The target was a DUF771 domain-containing protein from Sporolactobacillus.

Target sequence: MPDVQVIVDNQFLAQEVDKVIGQRLSDMGVGTYWTMQRLEYETGHKRDWIKDHILSDPALFREPRPIAKIVKGQWLFRAKGMSEHLDKLFDQL

Starting antibody Fv, numbered sequentially along each chain: VH: EVQLQQSGAELVRAGSSVKMSCKASGYTSTIQFLNWVKQRPGQGLEWIGYINMDAEVAKYNEKFKGKTTLTVDKSSSTAYMQLRSLTSEDSAVYFCARLYISPYGSAFDYWGQGTTLTVSS VL: DIQMTQTTSSLSASLGDRVTISCRASQDIYNYLNWYQQKPDGTVKLLIYYANKLQSGVPSRFSGSGSGTDYSLTISNLEQEDIATYFCQQDYSLPYTFGGGTKLEIK

Computed backbone of the complex, before any changes:
């Protein structure tokens, strides 16, 4: 009479852990800073549109606390400042 | 701390194109927006447009959109302005300038030496 | 577009004089006004920003004033090196626009 064997699918478990981590980060408002990828997600537009309609605005670079800058070759955005900027931009569309 | 060195004077024929340069040196990471300004003799100063040096995206004064193209080479910290379909109205001195942005607005706090363009018929 | 008007195109004064150069905007620009000096050799530098704030390295004999649509640059105790053309410029809205300039000469 064969024994019942319980098999744990490590790939399924890994996928569920990643899903939970992703949901937790989304629930927490995802850090203090956004990447370009997050800005694409939040706007629903790709990098070229973001360059033309967002990064062309000097207001994002106002000293001493710019909303946007490049760190080690990557765009970073202050999440709160960018959200407020996007709200203002939407009101002007 | 920041210096803007522009390319030399140009003498070109009407109908052609020209491309002039503005090379930044010093603390070039402080140059986010590089502007271009036109000055004709007996005329004031006209803002042409600016380019975000990192994003490589430009905005133009509508008056110059069909005339000019702004580009940048990030690796050399050099901005370029191309003027097309040249006429005598394009004969002028062209300046590049850094835009400094603060809570007190913005201003052109560093200027290049200017490039003189003469368009001959 | 916001028009910037400097009604005085040239101005003569003596060394040691106090000189005032005027600039008018076609609408309220909320003190978003800058002053530039262009020397006879063509070099340009920023003197004043936000109507009345002195740029680093600029002598204190330069000052700016005004509000709304009316702005002024004042040079006290005029010196030979102050021979130049002076431009106002608004940064309130795009396109950025300049006044026509006021050329200052020494008698």

All structures and outcomes described here were computed, and none was confirmed by experiment.

## Design 1: VH F33Y/N52T/P103D

In the starting Fv, VH Phe33 (CDR-H1) lay against target Ser56, Pro58 and Phe61, VH Asn52 (CDR-H2) hydrogen-bonded to the backbone of target Leu55, and VH Pro103 (CDR-H3) contacted target Arg62. F33Y/N52T/P103D was predicted to weaken binding severely, and the parent sequence was retained. The variant could not be placed reliably on the target. An added hydroxyl at 33, a shortened hydrogen-bonding side chain at 52 or a negative charge at 103 could each have been responsible.

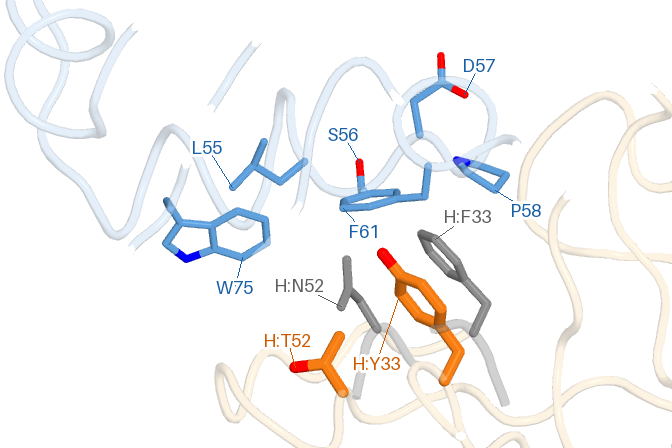
VH F33Y and N52T near target Leu55, Ser56, Pro58 and Phe61, with old side chains in gray, new ones in orange and target residues in blue. In every panel, a dashed line is a polar contact in that particular model; the discussion ignores those that don't recur across predictions.

## Design 2: VH L99K/Y100H/S102G

In CDR-H3, VH Leu99 rested on target Pro58, VH Tyr100 met target Glu63, and VH Ser102 grazed target Arg62 and Glu63. When the L99K/Y100H/S102G variant was set against the parent sequence, its predicted binding was far inferior, and it was discarded. No dependable binding mode emerged. Lysine may have put a charge in a nonpolar contact, or glycine may have loosened the loop, but the changes were not separated.

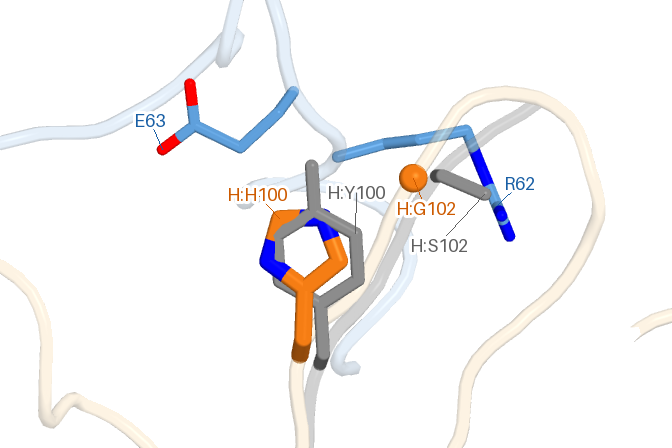
VH S102G and Y100H with target Arg62 and Glu63.

## Design 3: VH A55V

VH Ala55, in CDR-H2, sat against target Leu55 and Trp75. Following A55V, the modelled complex was much less stable, so alanine was kept. The position of the variant on the target was uncertain. Valine carries two more methyl groups, branching close to the backbone, and probably did not fit the space beside these bulky target residues.

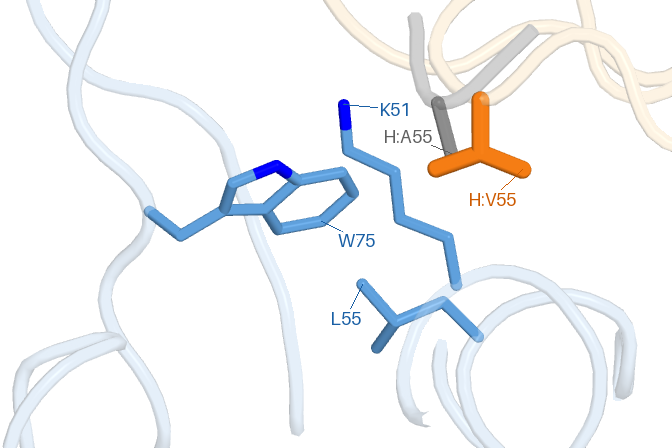
VH A55V with target Lys51, Leu55 and Trp75.

## Design 4: VH P103R

VH Pro103 contacted Arg62 in a target loop. In silico, P103R raised the expected affinity, and the variant became the parent sequence. The arginine only brushed target Arg62 and Glu63, so direct contacts did not account for the gain. Release of proline's backbone constraint or a loose attraction to Glu63 may have contributed, although no salt bridge was evident.

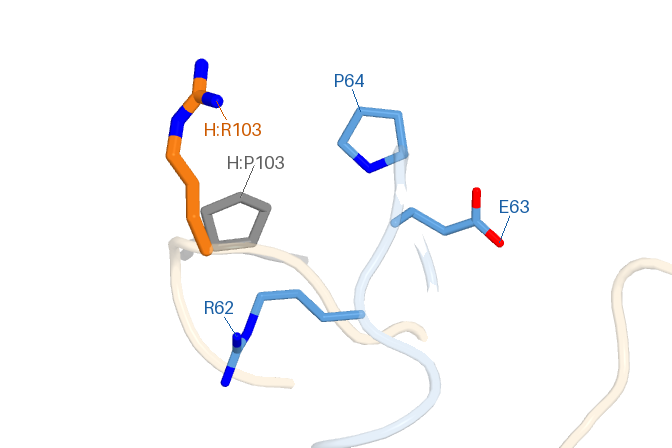
VH P103R with target Arg62, Glu63 and Pro64.

## Design 5: VH S106N

VH Ser106, in CDR-H3, had no persistent contact with the target. S106N boosted predicted binding and was carried forward alongside P103R. The asparagine lightly touched target Pro58, while VH Ile101 gained a contact with target Phe61. The benefit may therefore have been indirect, with the larger polar side chain settling the loop so that Ile101 covered more nonpolar surface.

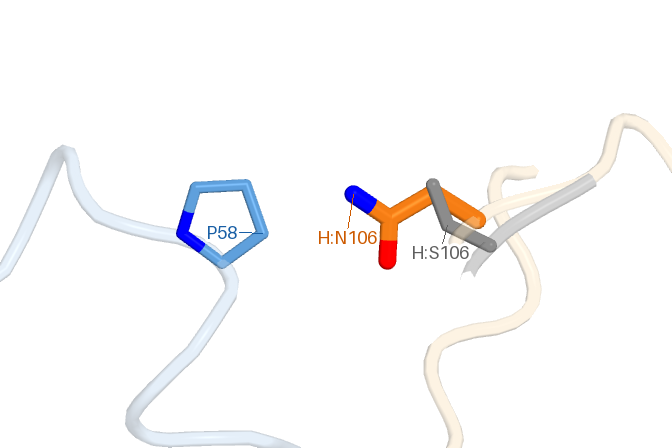
VH S106N with target Pro58.

## Design 6: VH S102N

VH Ser102 lay at the edge of the interface, in marginal contact with target Arg62 and Glu63. For S102N, the predicted result was worse, and serine was retained. Asparagine made the same faint contacts, which left the loss unexplained. This part of CDR-H3 may accommodate a small side chain more easily.

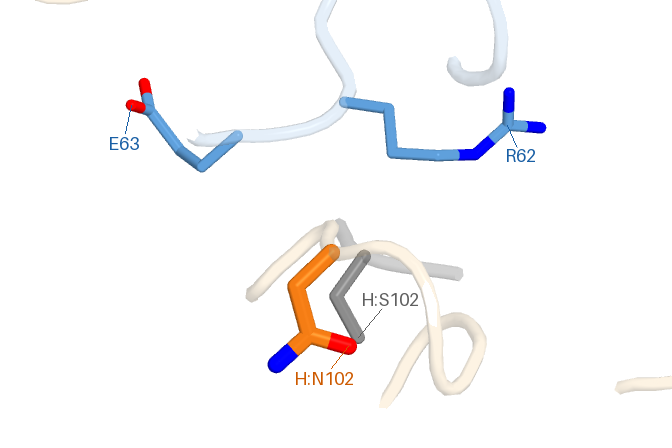
VH S102N with target Arg62 and Glu63.

## Design 7: VH Y100W

The ring of VH Tyr100 lay against target Glu63. Y100W had essentially no effect on predicted binding and was not adopted. Tryptophan kept no consistent contact with the target, suggesting that the tyrosine's contact with Glu63 contributed little.

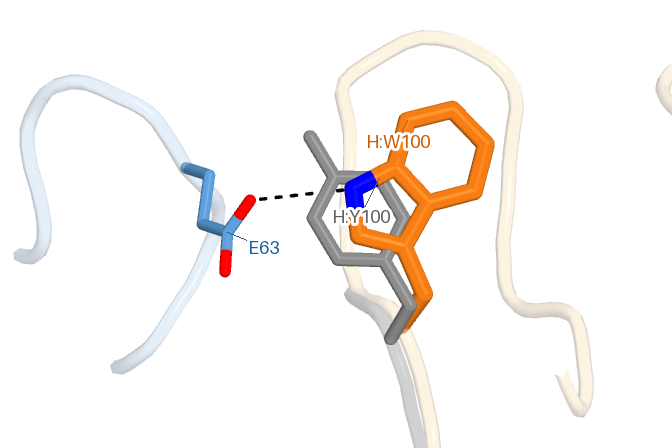
VH Y100W with target Glu63.

## Design 8: VH A55I

In the current parent sequence, VH Ala55 contacted target Leu55 and Trp75 and formed a backbone hydrogen bond to target Lys51. The A55I variant was computed to bind far more poorly than its parent and was set aside. Isoleucine touched all three residues, but the hydrogen bond was gone. VH Asn52 also lost its bond to the target Leu55 backbone, VH Asp54 separated from target Trp75, and VH Val57 from target Asp52. As suspected for valine, a larger branched side chain appeared to push CDR-H2 out of place.

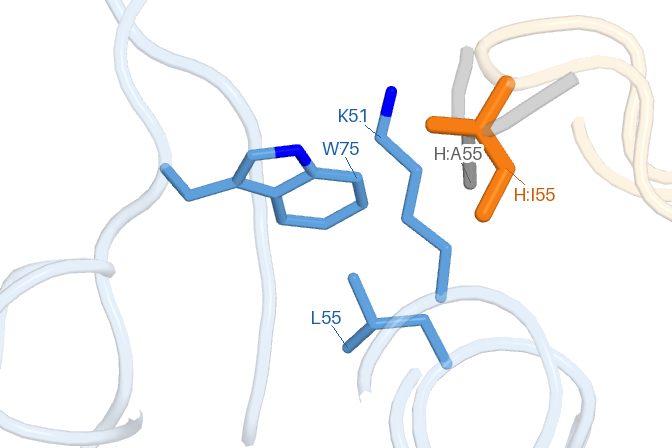
VH A55I with target Lys51, Leu55 and Trp75.

## Design 9: VH V57I

VH Val57, in CDR-H2, fitted against the helical target residues Lys51, Asp52 and Ser56. After V57I, the predicted stability of the complex fell sharply, and valine was kept. No credible bound arrangement was obtained. Isoleucine is only one carbon larger, so CDR-H2 seemed to have very little spare room against this helix.

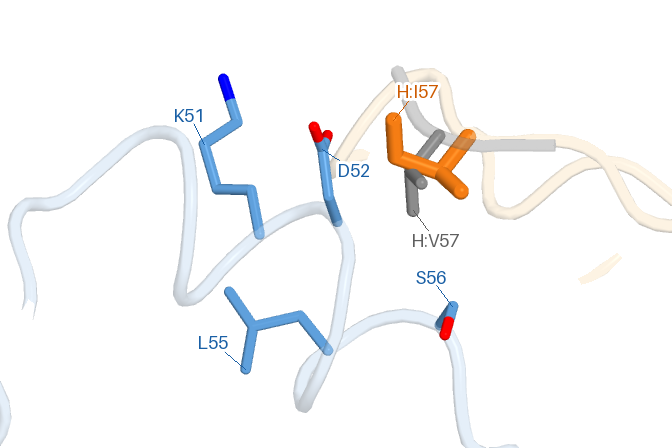
VH V57I with target Lys51, Asp52, Leu55 and Ser56.

## Design 10: VH I31Y

In the parent sequence, VH Ile31 (CDR-H1) contacted a hydrophobic patch formed by target Phe61, Ile70 and Trp75. In silico, I31Y left affinity about the same, and it was not carried forward. Tyrosine remained against target Phe61 and hydrogen-bonded to target Glu63, but no longer met the strand residues Ile70 and Trp75. The new polar bond plausibly offset the lost hydrophobic contact.

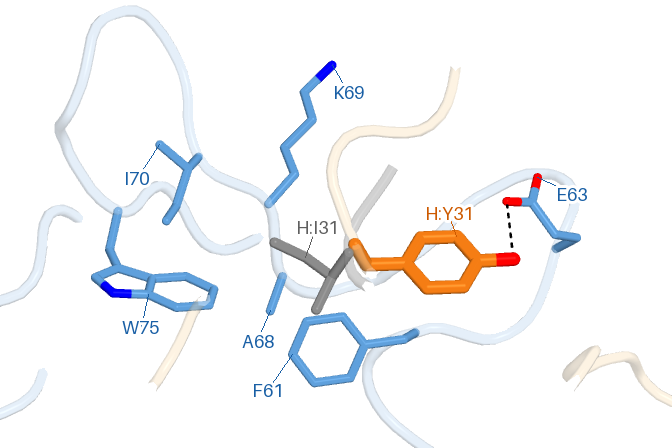
VH I31Y with target Phe61, Glu63, Ile70 and Trp75.

## Design 11: VH F33G

VH Phe33 spanned target Ser56, Asp57, Pro58 and Phe61. F33G greatly reduced predicted binding and was rejected. The variant had no well-defined placement on the target. Removing the ring probably left a cavity over Pro58 and Phe61, both natural partners for an aromatic side chain, and glycine may also have made CDR-H1 more flexible.

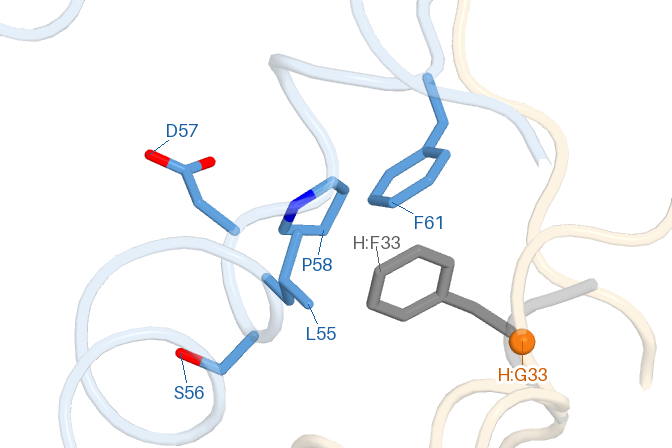
VH F33G, with the variant overlaid on the earlier design's pose, beside target Ser56, Asp57, Pro58 and Phe61.

## Design 12: VH S102L

VH Ser102 made only glancing contact with target Arg62 and Glu63. The prediction for S102L was far worse, and the parent sequence stood. Leucine formed a backbone hydrogen bond to target Arg62, while VH Tyr100 lost contact with target Glu63. Since Y100W had shed that contact without cost, its loss was more likely a sign of a shifted loop than the cause. Asparagine and leucine together suggested that bulk was unfavorable here, particularly nonpolar bulk beside charged residues.

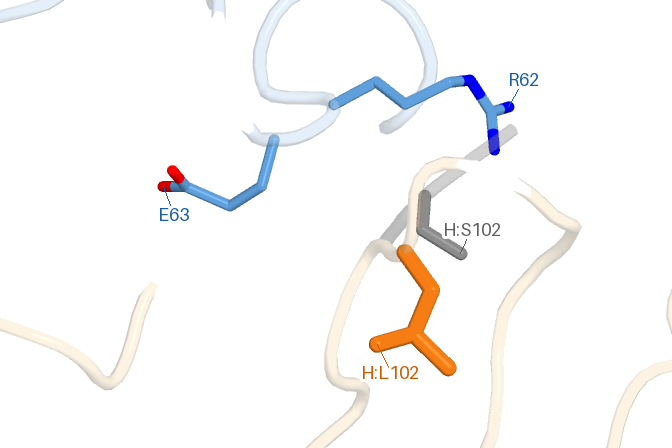
VH S102L with target Arg62 and Glu63.

## Design 13: VH L99I

VH Leu99 lay against target Pro58. L99I was predicted to weaken binding, so leucine was retained. Isoleucine made no lasting target contact, and VH Tyr100 again parted from target Glu63. Because the two side chains are isomers, shape was the likely cause: branching nearer the backbone may have shortened the reach toward Pro58 and disturbed the loop.

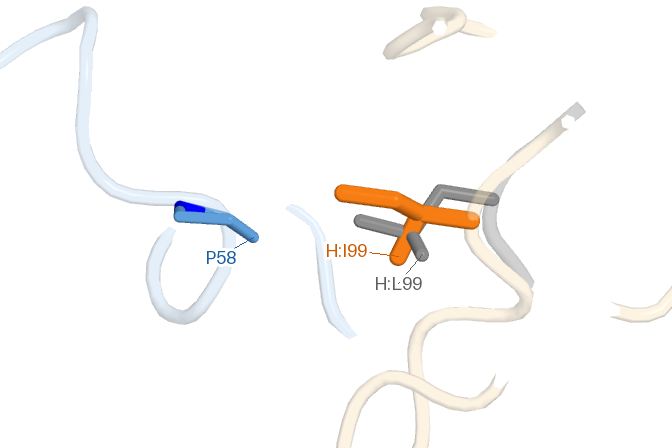
VH L99I with target Pro58.

## Design 14: VH I31V/L34M and VL Y32R

VH Ile31 contacted target Phe61, Ile70 and Trp75, whereas neither VH Leu34 (CDR-H1) nor VL Tyr32 (CDR-L1) engaged the target consistently. Compared with the parent sequence, the variant combining VH I31V/L34M with VL Y32R showed superior predicted binding, and all three changes were adopted. VH Val31 kept target Phe61 and Trp75 but not Ile70, and VH Met34 and VL Arg32 made no stable target contact. The contacts thus offered no explanation, and the gain could not be assigned to any single change.

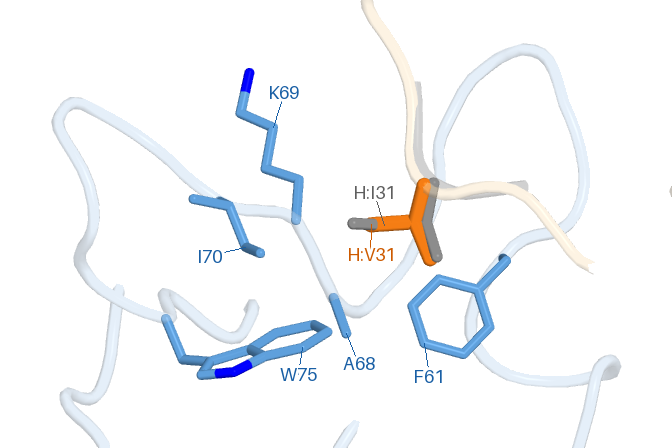
VH I31V with target Phe61, Ile70 and Trp75.

## Design 15: VL Y96R

VL Tyr96, in CDR-L3, just reached target Pro58. With Y96R, the modelled complex was less stable, and tyrosine was kept. Arginine had no regular contact with the target. A charged side chain is a poor partner for proline, and because this position commonly lies where VL meets VH, the ring may also have supported the VH loops.

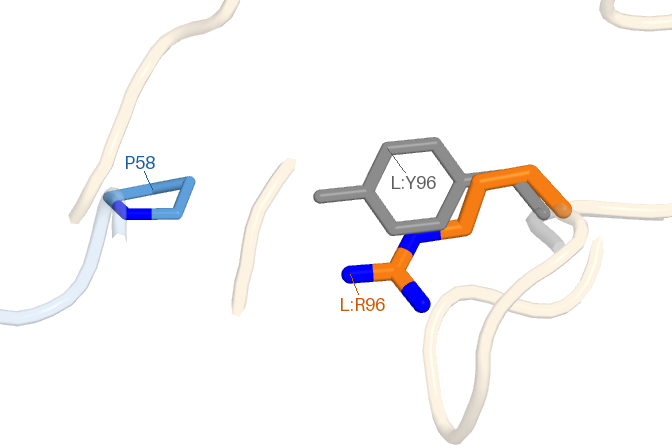
VL Y96R with target Pro58.

## Final design and target preferences

Design 14 was the best overall, carrying VH I31V/L34M/P103R/S106N and VL Y32R. Its predicted binding was far better than that of the starting Fv, and its interface was modelled with moderate confidence.

Final sequence: VH: EVQLQQSGAELVRAGSSVKMSCKASGYTSTVQFMNWVKQRPGQGLEWIGYINMDAEVAKYNEKFKGKTTLTVDKSSSTAYMQLRSLTSEDSAVYFCARLYISRYGNAFDYWGQGTTLTVSS VL: DIQMTQTTSSLSASLGDRVTISCRASQDIYNRLNWYQQKPDGTVKLLIYYANKLQSGVPSRFSGSGSGTDYSLTISNLEQEDIATYFCQQDYSLPYTFGGGTKLEIK

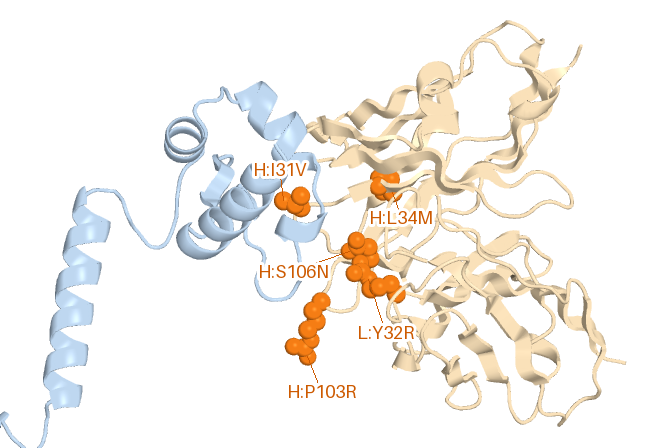
The whole final complex, with the target in pale blue, the Fv in pale orange and side chains that differ from the start as orange spheres.

The predictions favored an interface carried by VH and centered on target Pro58 and Phe61. This surface was covered by the aromatic ring of VH Phe33 and the aliphatic VH Leu99 and Ile101, with the Ile101 backbone also hydrogen-bonded to that of target Glu63. VH Tyr50 and Asn52 bonded to the backbone of target Ser56 and Leu55, respectively, although neither they nor Ile101 were varied alone. Against the surface formed by target Lys51, Asp52, Leu55, Ser56 and Trp75, the predictions favored compact side chains, namely alanine at VH 55 and valine at VH 57.

At the margins, they favored serine at VH 102, arginine at VH 103 and asparagine at VH 106, while VH 31 and VH 100 tolerated substitution. The changes to avoid, by the same predictions, were added bulk at VH 55, 57 or 102, removal of the ring at VH 33, branching near the backbone at VH 99, and arginine in place of VL Tyr96.